The target is a cytoplasmic protein from unclassified Bacillota, possibly a single domain of it.

Target sequence: MRVAVSVFDLHIPGVTSLKGKRKVIKSLIHRLRNRFNLSVSEIGYQDLWQRAELGMAVVCYNGAGTDSILEQIFTFIEAENGIEIIATRSEHY

Starting nanobody, numbered sequentially along the chain: EVQLVESGGGLVQTGDSLRLSCAASGSISSIASMAWFRQAPGKQRELVARVNRRGGIKYADFAKVRFTISRDTAKQTVYLQMSSLRPEDTAVYYCAVYHALNTYWGQGTQVTVSS

Backbone model:
Amino acid sequence: MRVAVSVFDLHIPGVTSLKGKRKVIKSLIHRLRNRFNLSVSEIGYQDLWQRAELGMAVVCYNGAGTDSILEQIFTFIEAENGIEIIATRSEHY
Amino acid sequence: EVQLVESGGGLVQTGDSLRLSCAASGSISSIASMAWFRQAPGKQRELVARVNRRGGIKYADFAKVRFTISRDTAKQTVYLQMSSLRPEDTAVYYCAVYHALNTYWGQGTQVTVSS
Repeated sequence: MRVAVSVFDLHIPGVTSLKGKRKVIKSLIHRLRNRFNLSVSEIGYQDLWQRAELGMAVVCYNGAGTDSILEQIFTFIEAENGIEIIATRSEHY
Repeated sequence: EVQLVESGGGLVQTGDSLRLSCAASGSISSIASMAWFRQAPGKQRELVARVNRRGGIKYADFAKVRFTISRDTAKQTVYLQMSSLRPEDTAVYYCAVYHALNTYWGQGTQVTVSS
């Protein structure tokens, strides 16, 4: 059994208010939870209008399985209109 | 241990074109996407364009008319063709590679567009 954690640093260039950013991020989190078996939360930049940091964790048989799930999550977020991935970092346990 | 070598920046005049390139090397087994970002003095680093492994392309609004991203997968190299350059395009341009669930950055190449 392996656990992988990942942090996604996101830019949301089209929002003009903190309320607008939170709506976008809440919607993204809902769609991630519906599509994937993961734990996910906004963990940083809560006060910024166009920035968000998402932390997530996934479990699989092995490290290749956790990497595959996180790559699918990356592809899902990358395809979202109005959300840009700035950076990612990940660790395995 | 992904190494990035950027090239092609410089001083040009309004209306000129430049082609940036960024070669990724090192312990690369797969690359999910490659991207160009830029950062002007006093501003946040912003996406210019991104290409994923399957060839899907995404542009920032300011870039989609005048800039073209492309990738040579065999060389693990990403290009940014910039045309009709304006003074507001002046920035350090950074290559980003998303590999093994981490993000790697180049050192940046300066693009300066004089009026």

All structures and outcomes here come from computed predictions, not from measurements of affinity.

Round 1: What happens when the nanobody takes Arg50Thr and Tyr98Trp?

Result: The modelled interaction gets much weaker, with no reliable placement on the target. In the starting design, Arg50 in CDR2 forms a salt bridge with the target's Glu78. Tyr98 in CDR3 rests against the target's Phe74 and Ile86 and hydrogen-bonds to the backbone of Ile85 and Ile86. Threonine lacks the charge and tryptophan the hydroxyl, so either could be responsible.

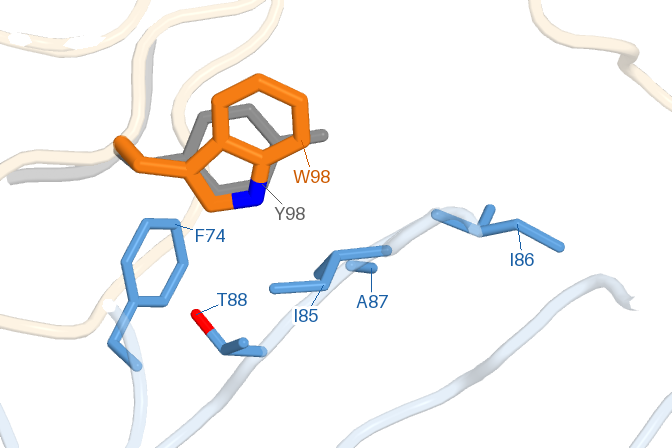
Tyr98Trp near target Phe74 and Ile86, with the old side chain gray, the new one orange and target residues blue. These views use one predicted model apiece and draw its polar contacts as dashes; the text follows the consensus of the predictions, so the two can differ.

Round 2: How do Ser33Tyr and Arg50Val fare?

Result: They fall far behind in the prediction, and the docking is uncertain. Ser33 in CDR1 and Arg50 both make polar contacts with the target's Glu78, which a bulky ring and a short hydrophobe probably cannot reproduce.

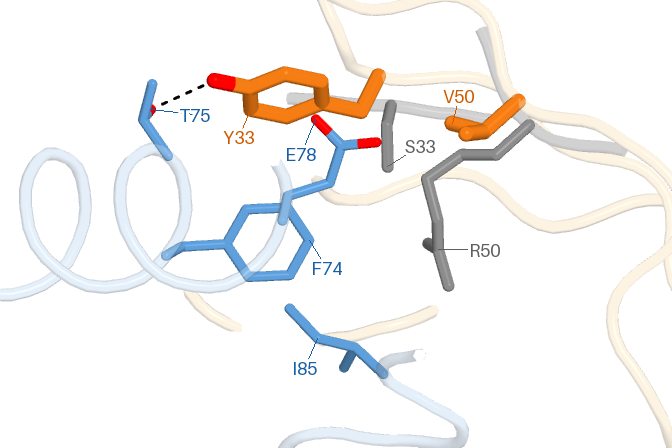
Ser33Tyr and Arg50Val near target Phe74 and Glu78.

Round 3: What about Arg50Thr with Asn52Glu?

Result: The modelled interface deteriorates sharply, leaving no dependable pose. Asn52 only grazes the target's Glu78. Removing a positive charge and adding a negative one near that acid plausibly turns attraction into repulsion.

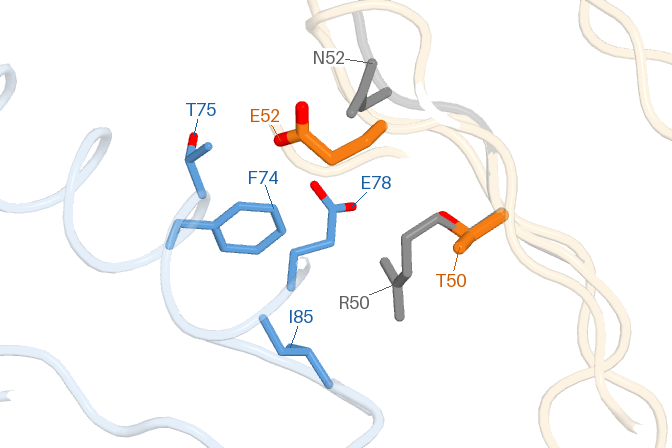
Arg50Thr and Asn52Glu near target Glu78, overlaid on the earlier pose.

Round 4: What do Lys58His, Asn102Thr and Thr103Ser do?

Result: The modelled interaction weakens greatly, and no convincing complex emerges. In the start, Lys58 pairs with the target's Glu84 and bonds to nearby backbone, while Asn102 and Thr103 hydrogen-bond along the target strand at Ser90 and Thr88. The shorter replacements may disturb both patches.

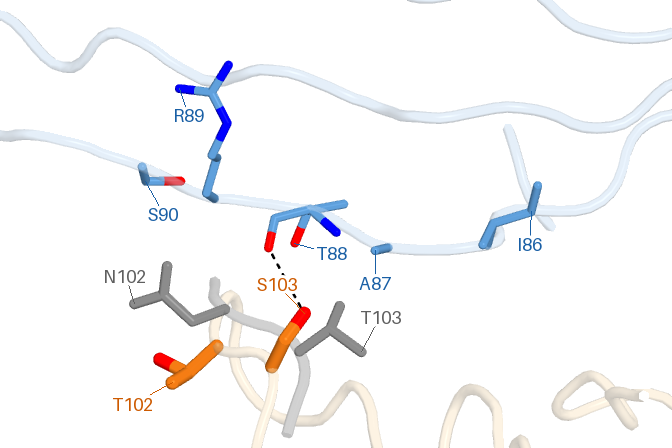
Thr103Ser and Asn102Thr beside target Thr88 and Ser90.

Round 5: How does the combination of Arg50Ile, Asn102Ala and Thr103Arg do?

Result: It comes out far behind in the prediction, again without a trustworthy pose. The charge facing the target's Glu78 is gone, and a long arginine replaces the compact threonine that fits against the target's Ala87 and Thr88.

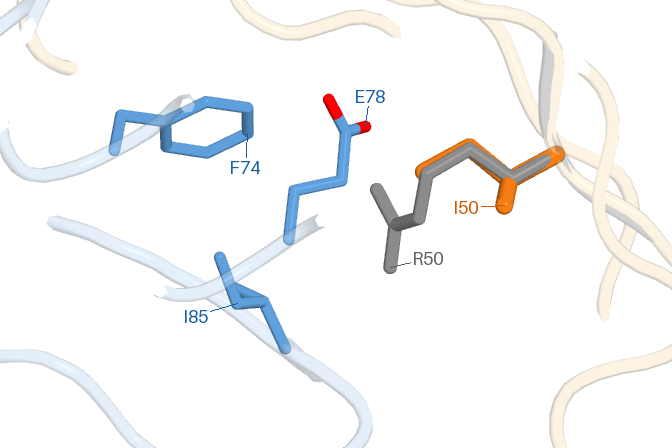
Arg50Ile near target Glu78 and Ile85, overlaid on the earlier pose.

Round 6: What comes of Arg50Ala plus Asn102Gly?

Result: The modelled interaction gets weaker. Ala50 makes no lasting contact, and Gly102 bonds through its backbone to the target's Thr88 instead of Ser90. The nanobody shifts: its Arg53 takes over the salt bridge to Glu78, but framework residues Phe37 and Leu47 leave the target's Ile86 and Glu84. The starting design is still the current lead.

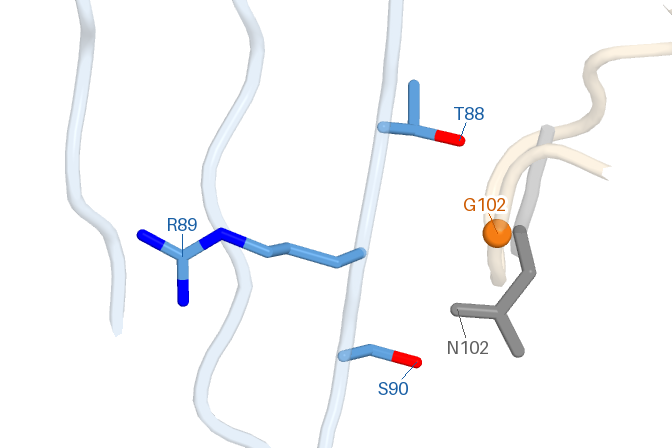
Asn102Gly beside target Thr88 and Ser90.

Round 7: What is the effect of Ala32Ser and Tyr98Glu?

Result: The modelled interface improves, and this becomes the current lead. Ser32 gives up alanine's contact with the target's Phe74 and just brushes Glu71. Glu98 keeps touching Phe74 and trades tyrosine's backbone bonds for a hydrogen bond to the target's Thr88. The nanobody's Arg53 gains a salt bridge to Glu71, and its Arg50 and Leu101 now meet Phe74, which may outweigh the losses.

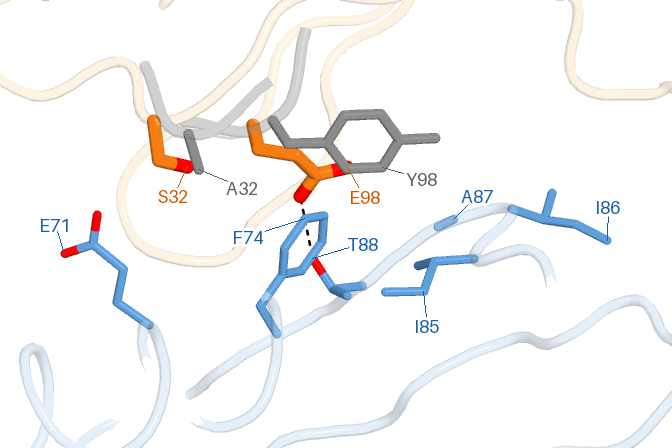
Tyr98Glu and Ala32Ser with target Glu71, Phe74 and Thr88.

Round 8: Where do Ser32Asn, Ser33Glu and Leu101Met take the design?

Result: Far behind in the prediction, with no settled placement. Both serines touch the target only lightly, while Leu101 lies against its Leu70 and Phe74. Glu33 may be unwelcome near the acidic target helix, though all three mutations are suspects.

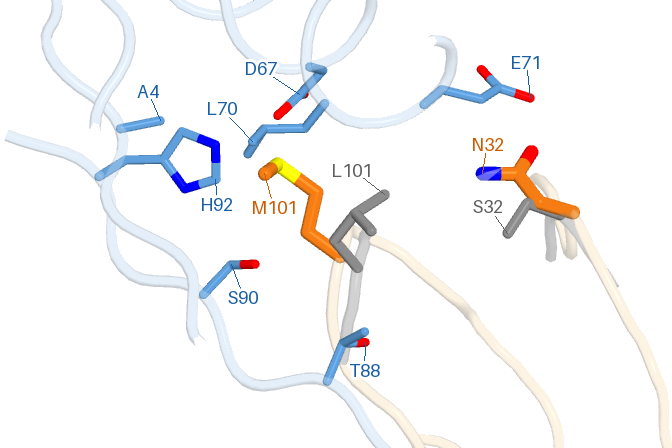
Leu101Met and Ser32Asn near target Leu70 and Glu71, overlaid on the earlier pose.

Round 9: How about Ser32Leu with Leu101Ser?

Result: The modelled interaction gets stronger, and both mutations join the current lead. Leu32 packs against the target's Glu71 and Phe74, where serine hardly reached. Ser101 loses Phe74 but keeps Leu70 and the backbone bonds to the target's Thr88 and Ser90. In effect, hydrophobic cover for Phe74 moves from CDR3 to CDR1, where it may fit better.

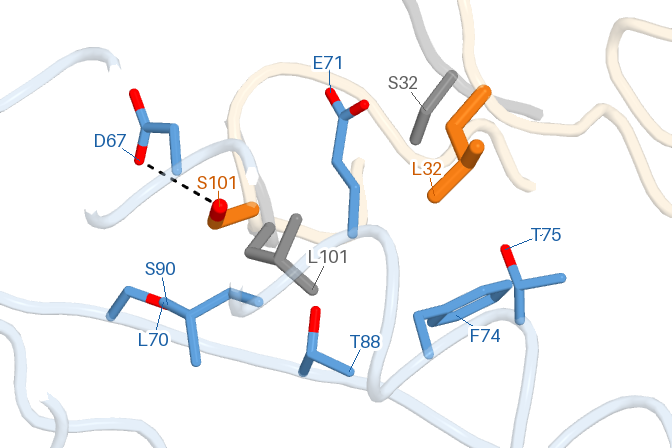
Leu101Ser and Ser32Leu with target Leu70, Glu71 and Phe74.

Round 10: What follows from Asn52Ser and Asn102Arg?

Result: The modelled interface deteriorates badly. Ser52 skims the target's Glu78, and Arg102 replaces asparagine's bond to the target's Ser90 with a backbone bond to Thr88. These small changes do not explain so large a drop.

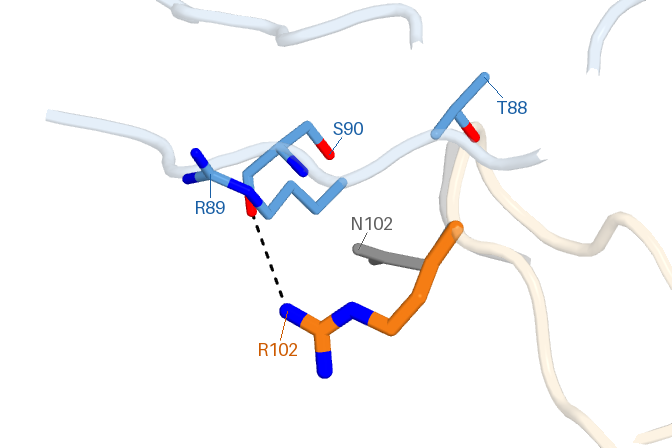
Asn102Arg beside target Thr88, Arg89 and Ser90.

Round 11: How does the nanobody respond to Leu32Thr, Ser33Ala and Ser101Asp?

Result: Its modelled interaction is much weaker, and its position becomes uncertain. Threonine offers the target's Phe74 less hydrophobic surface than leucine, and Asp101 brings a negative charge near the target's Asp67. Either could hurt.

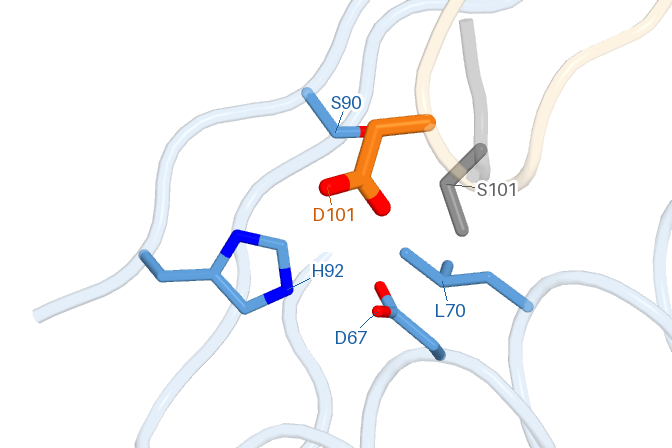
Ser101Asp near target Asp67 and Ser90, overlaid on the earlier pose.

Round 12: What do Arg54Tyr and Glu98Ser change?

Result: The design drops far behind in the prediction. Position 54 has no stable contact before or after. Ser98 still touches the target's Phe74 but loses the packing and hydrogen bond at Thr88, suggesting it is too short to span helix and strand.

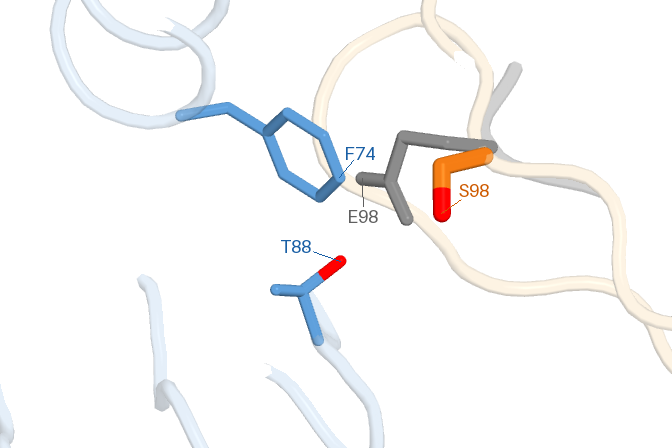
Glu98Ser with target Phe74 and Thr88.

Round 13: What happens with Glu98Tyr, Ala100Val and Asn102Arg?

Result: This trio comes out ahead in the prediction and becomes the current lead. The restored Tyr98 packs against the target's Phe74, Ile85 and Ile86 and regains its backbone bonds. Val100 reaches the target's Asp67, which alanine did not, and Arg102 lies along the target's Arg89 instead of bonding to Ser90. The nanobody's Ser33 also recovers its bond to Glu78. Asn102Arg was part of a losing pair in round 10, so its companions seem to matter.

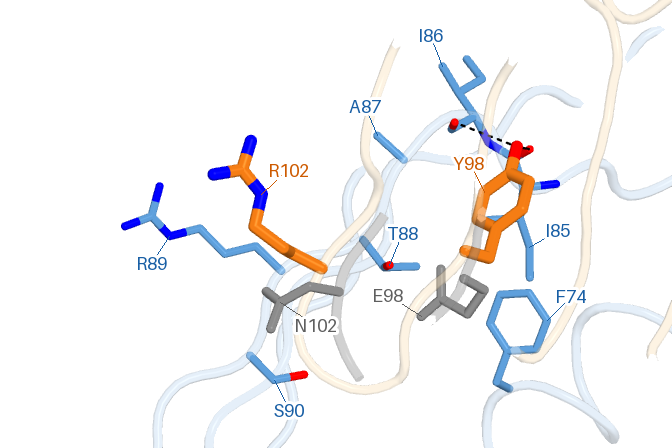
Glu98Tyr and Asn102Arg with target Phe74, Ile86 and Arg89.

Round 14: How do Lys58Trp and Val100Thr perform?

Result: The modelled interaction gets far weaker. Trp58 leans on the target's Glu78 but drops lysine's bond to the Ile83 backbone. Thr100 moves from the target's Asp67 to Glu71 and adds a backbone bond to Ser90. Losing a positive charge beside an acidic surface may contribute.

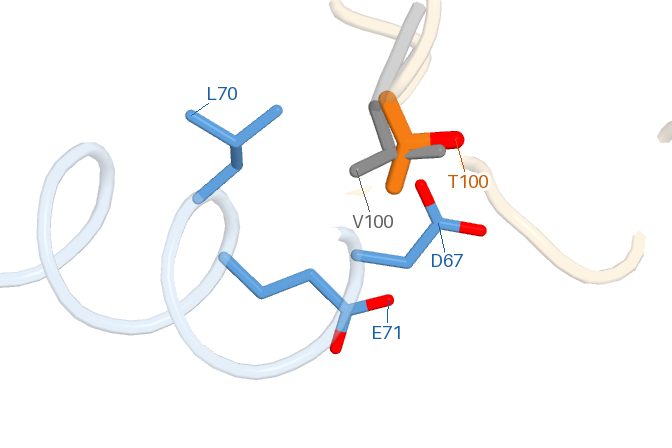
Val100Thr near target Asp67 and Glu71.

Round 15: What about Tyr98Phe together with Ser101Asp?

Result: The modelled interface deteriorates steeply. Phe98 keeps the packing but, without a hydroxyl, cannot bond to the target's Ile85 and Ile86 backbone. Asp101 preserves the backbone pairing with the target's Ser90 while adding charge, and framework Trp105 leaves Ile86. The missing hydroxyl is a likely cause, though it is not tested alone.

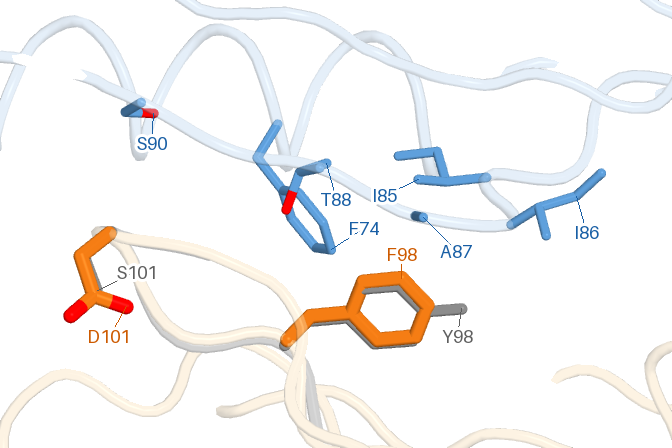
Tyr98Phe and Ser101Asp with target Ile85, Ile86 and Ser90.

Round 16: What do Leu32Glu and Asn52Leu bring?

Result: A much weaker modelled interaction. Glu32 loses the target's Phe74 and sits against Glu71, acid beside acid. Leu52 makes fuller contact with the target's Glu78 than asparagine does, evidently without compensating.

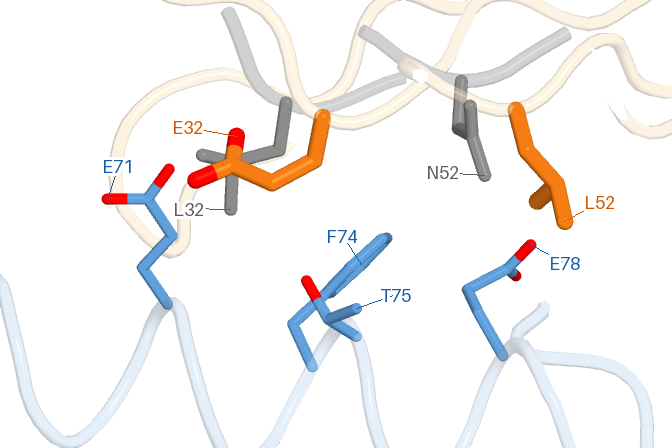
Leu32Glu and Asn52Leu with target Glu71, Phe74 and Glu78.

Round 17: How does Tyr98Trp do alongside Val100Thr?

Result: The pair lands far behind in the prediction. Trp98 touches the target's Phe74 and Thr88 but abandons Ile85 and Ile86, hydrogen bonds included, and Thr100 barely reaches the target's Asp67. A larger ring appears to be no substitute for tyrosine's fit.

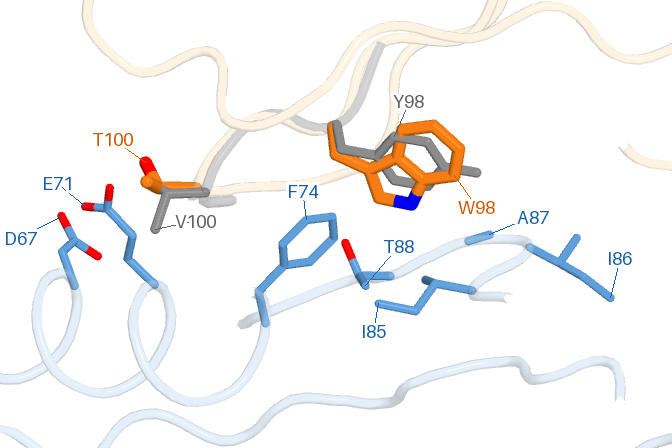
Tyr98Trp and Val100Thr with target Asp67, Phe74 and Ile86.

Round 18: What is the outcome of Leu32Ser and Arg102Leu?

Result: The modelled interface deteriorates markedly. Leu102 still lies against the target's Arg89, but Ser32 loses Phe74, and neighbouring Ser33 loses both Phe74 and Glu78. The contacts point toward CDR1 as the trouble.

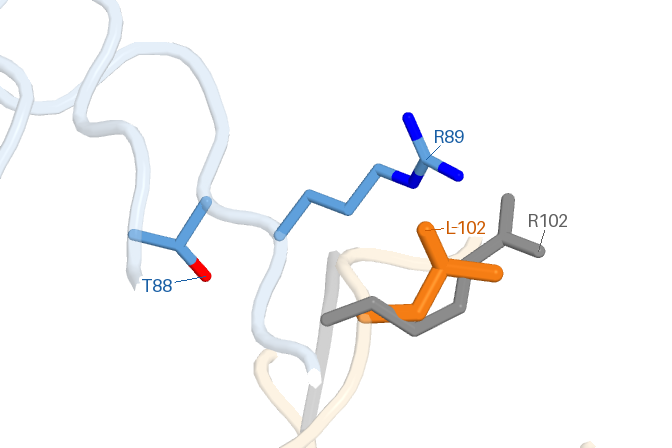
Arg102Leu beside target Thr88 and Arg89.

Round 19: What happens with Ser33Tyr and His99Gln?

Result: The modelled interaction gets much weaker. Tyr33 packs on the target's Phe74 and Glu78 but forfeits serine's hydrogen bond to that acid, which may be the cost. Position 99 only grazes the target's Thr88 either way.

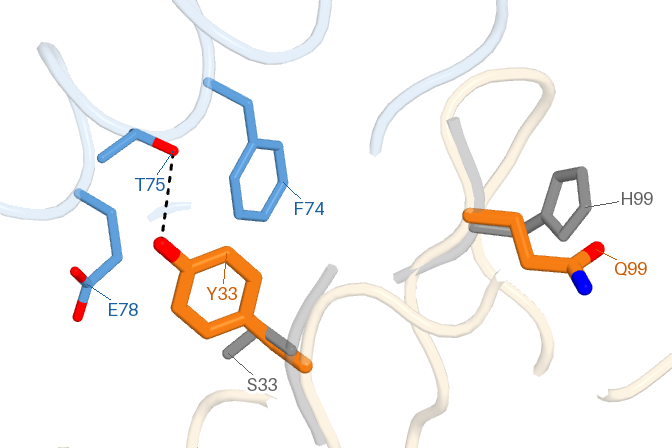
Ser33Tyr and His99Gln with target Phe74 and Glu78.

The best design overall is the lead from round 13, which has a confidently predicted interface and comes out far ahead of the start. It carries Ala32Leu, Ala100Val, Leu101Ser and Asn102Arg, with position 98 back at tyrosine.

Final sequence: EVQLVESGGGLVQTGDSLRLSCAASGSISSILSMAWFRQAPGKQRELVARVNRRGGIKYADFAKVRFTISRDTAKQTVYLQMSSLRPEDTAVYYCAVYHVSRTYWGQGTQVTVSS

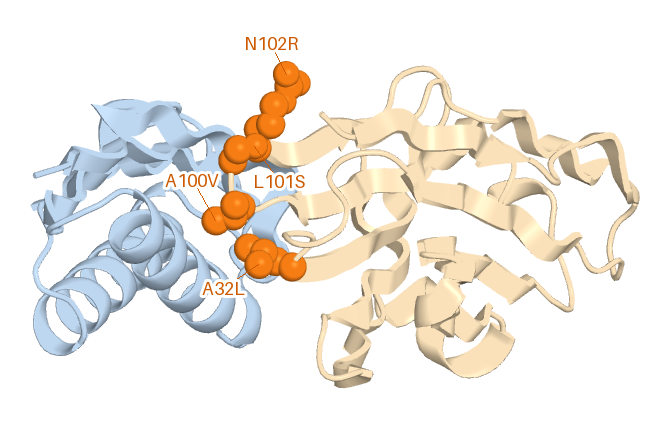
The final complex, with the target pale blue, the nanobody pale orange and side chains that differ from the start as orange spheres.

So what does this target want? Every round changes several residues, so single-position preferences are inferences. The predictions favor hydrophobic cover for the target's Phe74 and Ile86, supplied by the nanobody's Leu32 and Tyr98 and its framework Phe37 and Trp105. Tyrosine at 98 also bonds to the target's backbone, although glutamate serves in earlier leads by reaching Thr88.

Along the target's acidic helix, the predictions favor Arg50 and a small hydrogen-bonding Ser33 at Glu78, Arg53 at Glu71 and a compact hydrophobic Val100 at Asp67. Along the target's strand, they favor backbone pairing from Ser101 to Ser90 and from Thr103 to Thr88, with Arg102 alongside Arg89 and Lys58 bonding to Ile83 in the preceding loop.

They disfavor designs that remove the nanobody's Arg50 or Lys58, put acids at 32, 33, 52 or 101, place a bulky ring at 33, or use tryptophan, phenylalanine or serine at 98.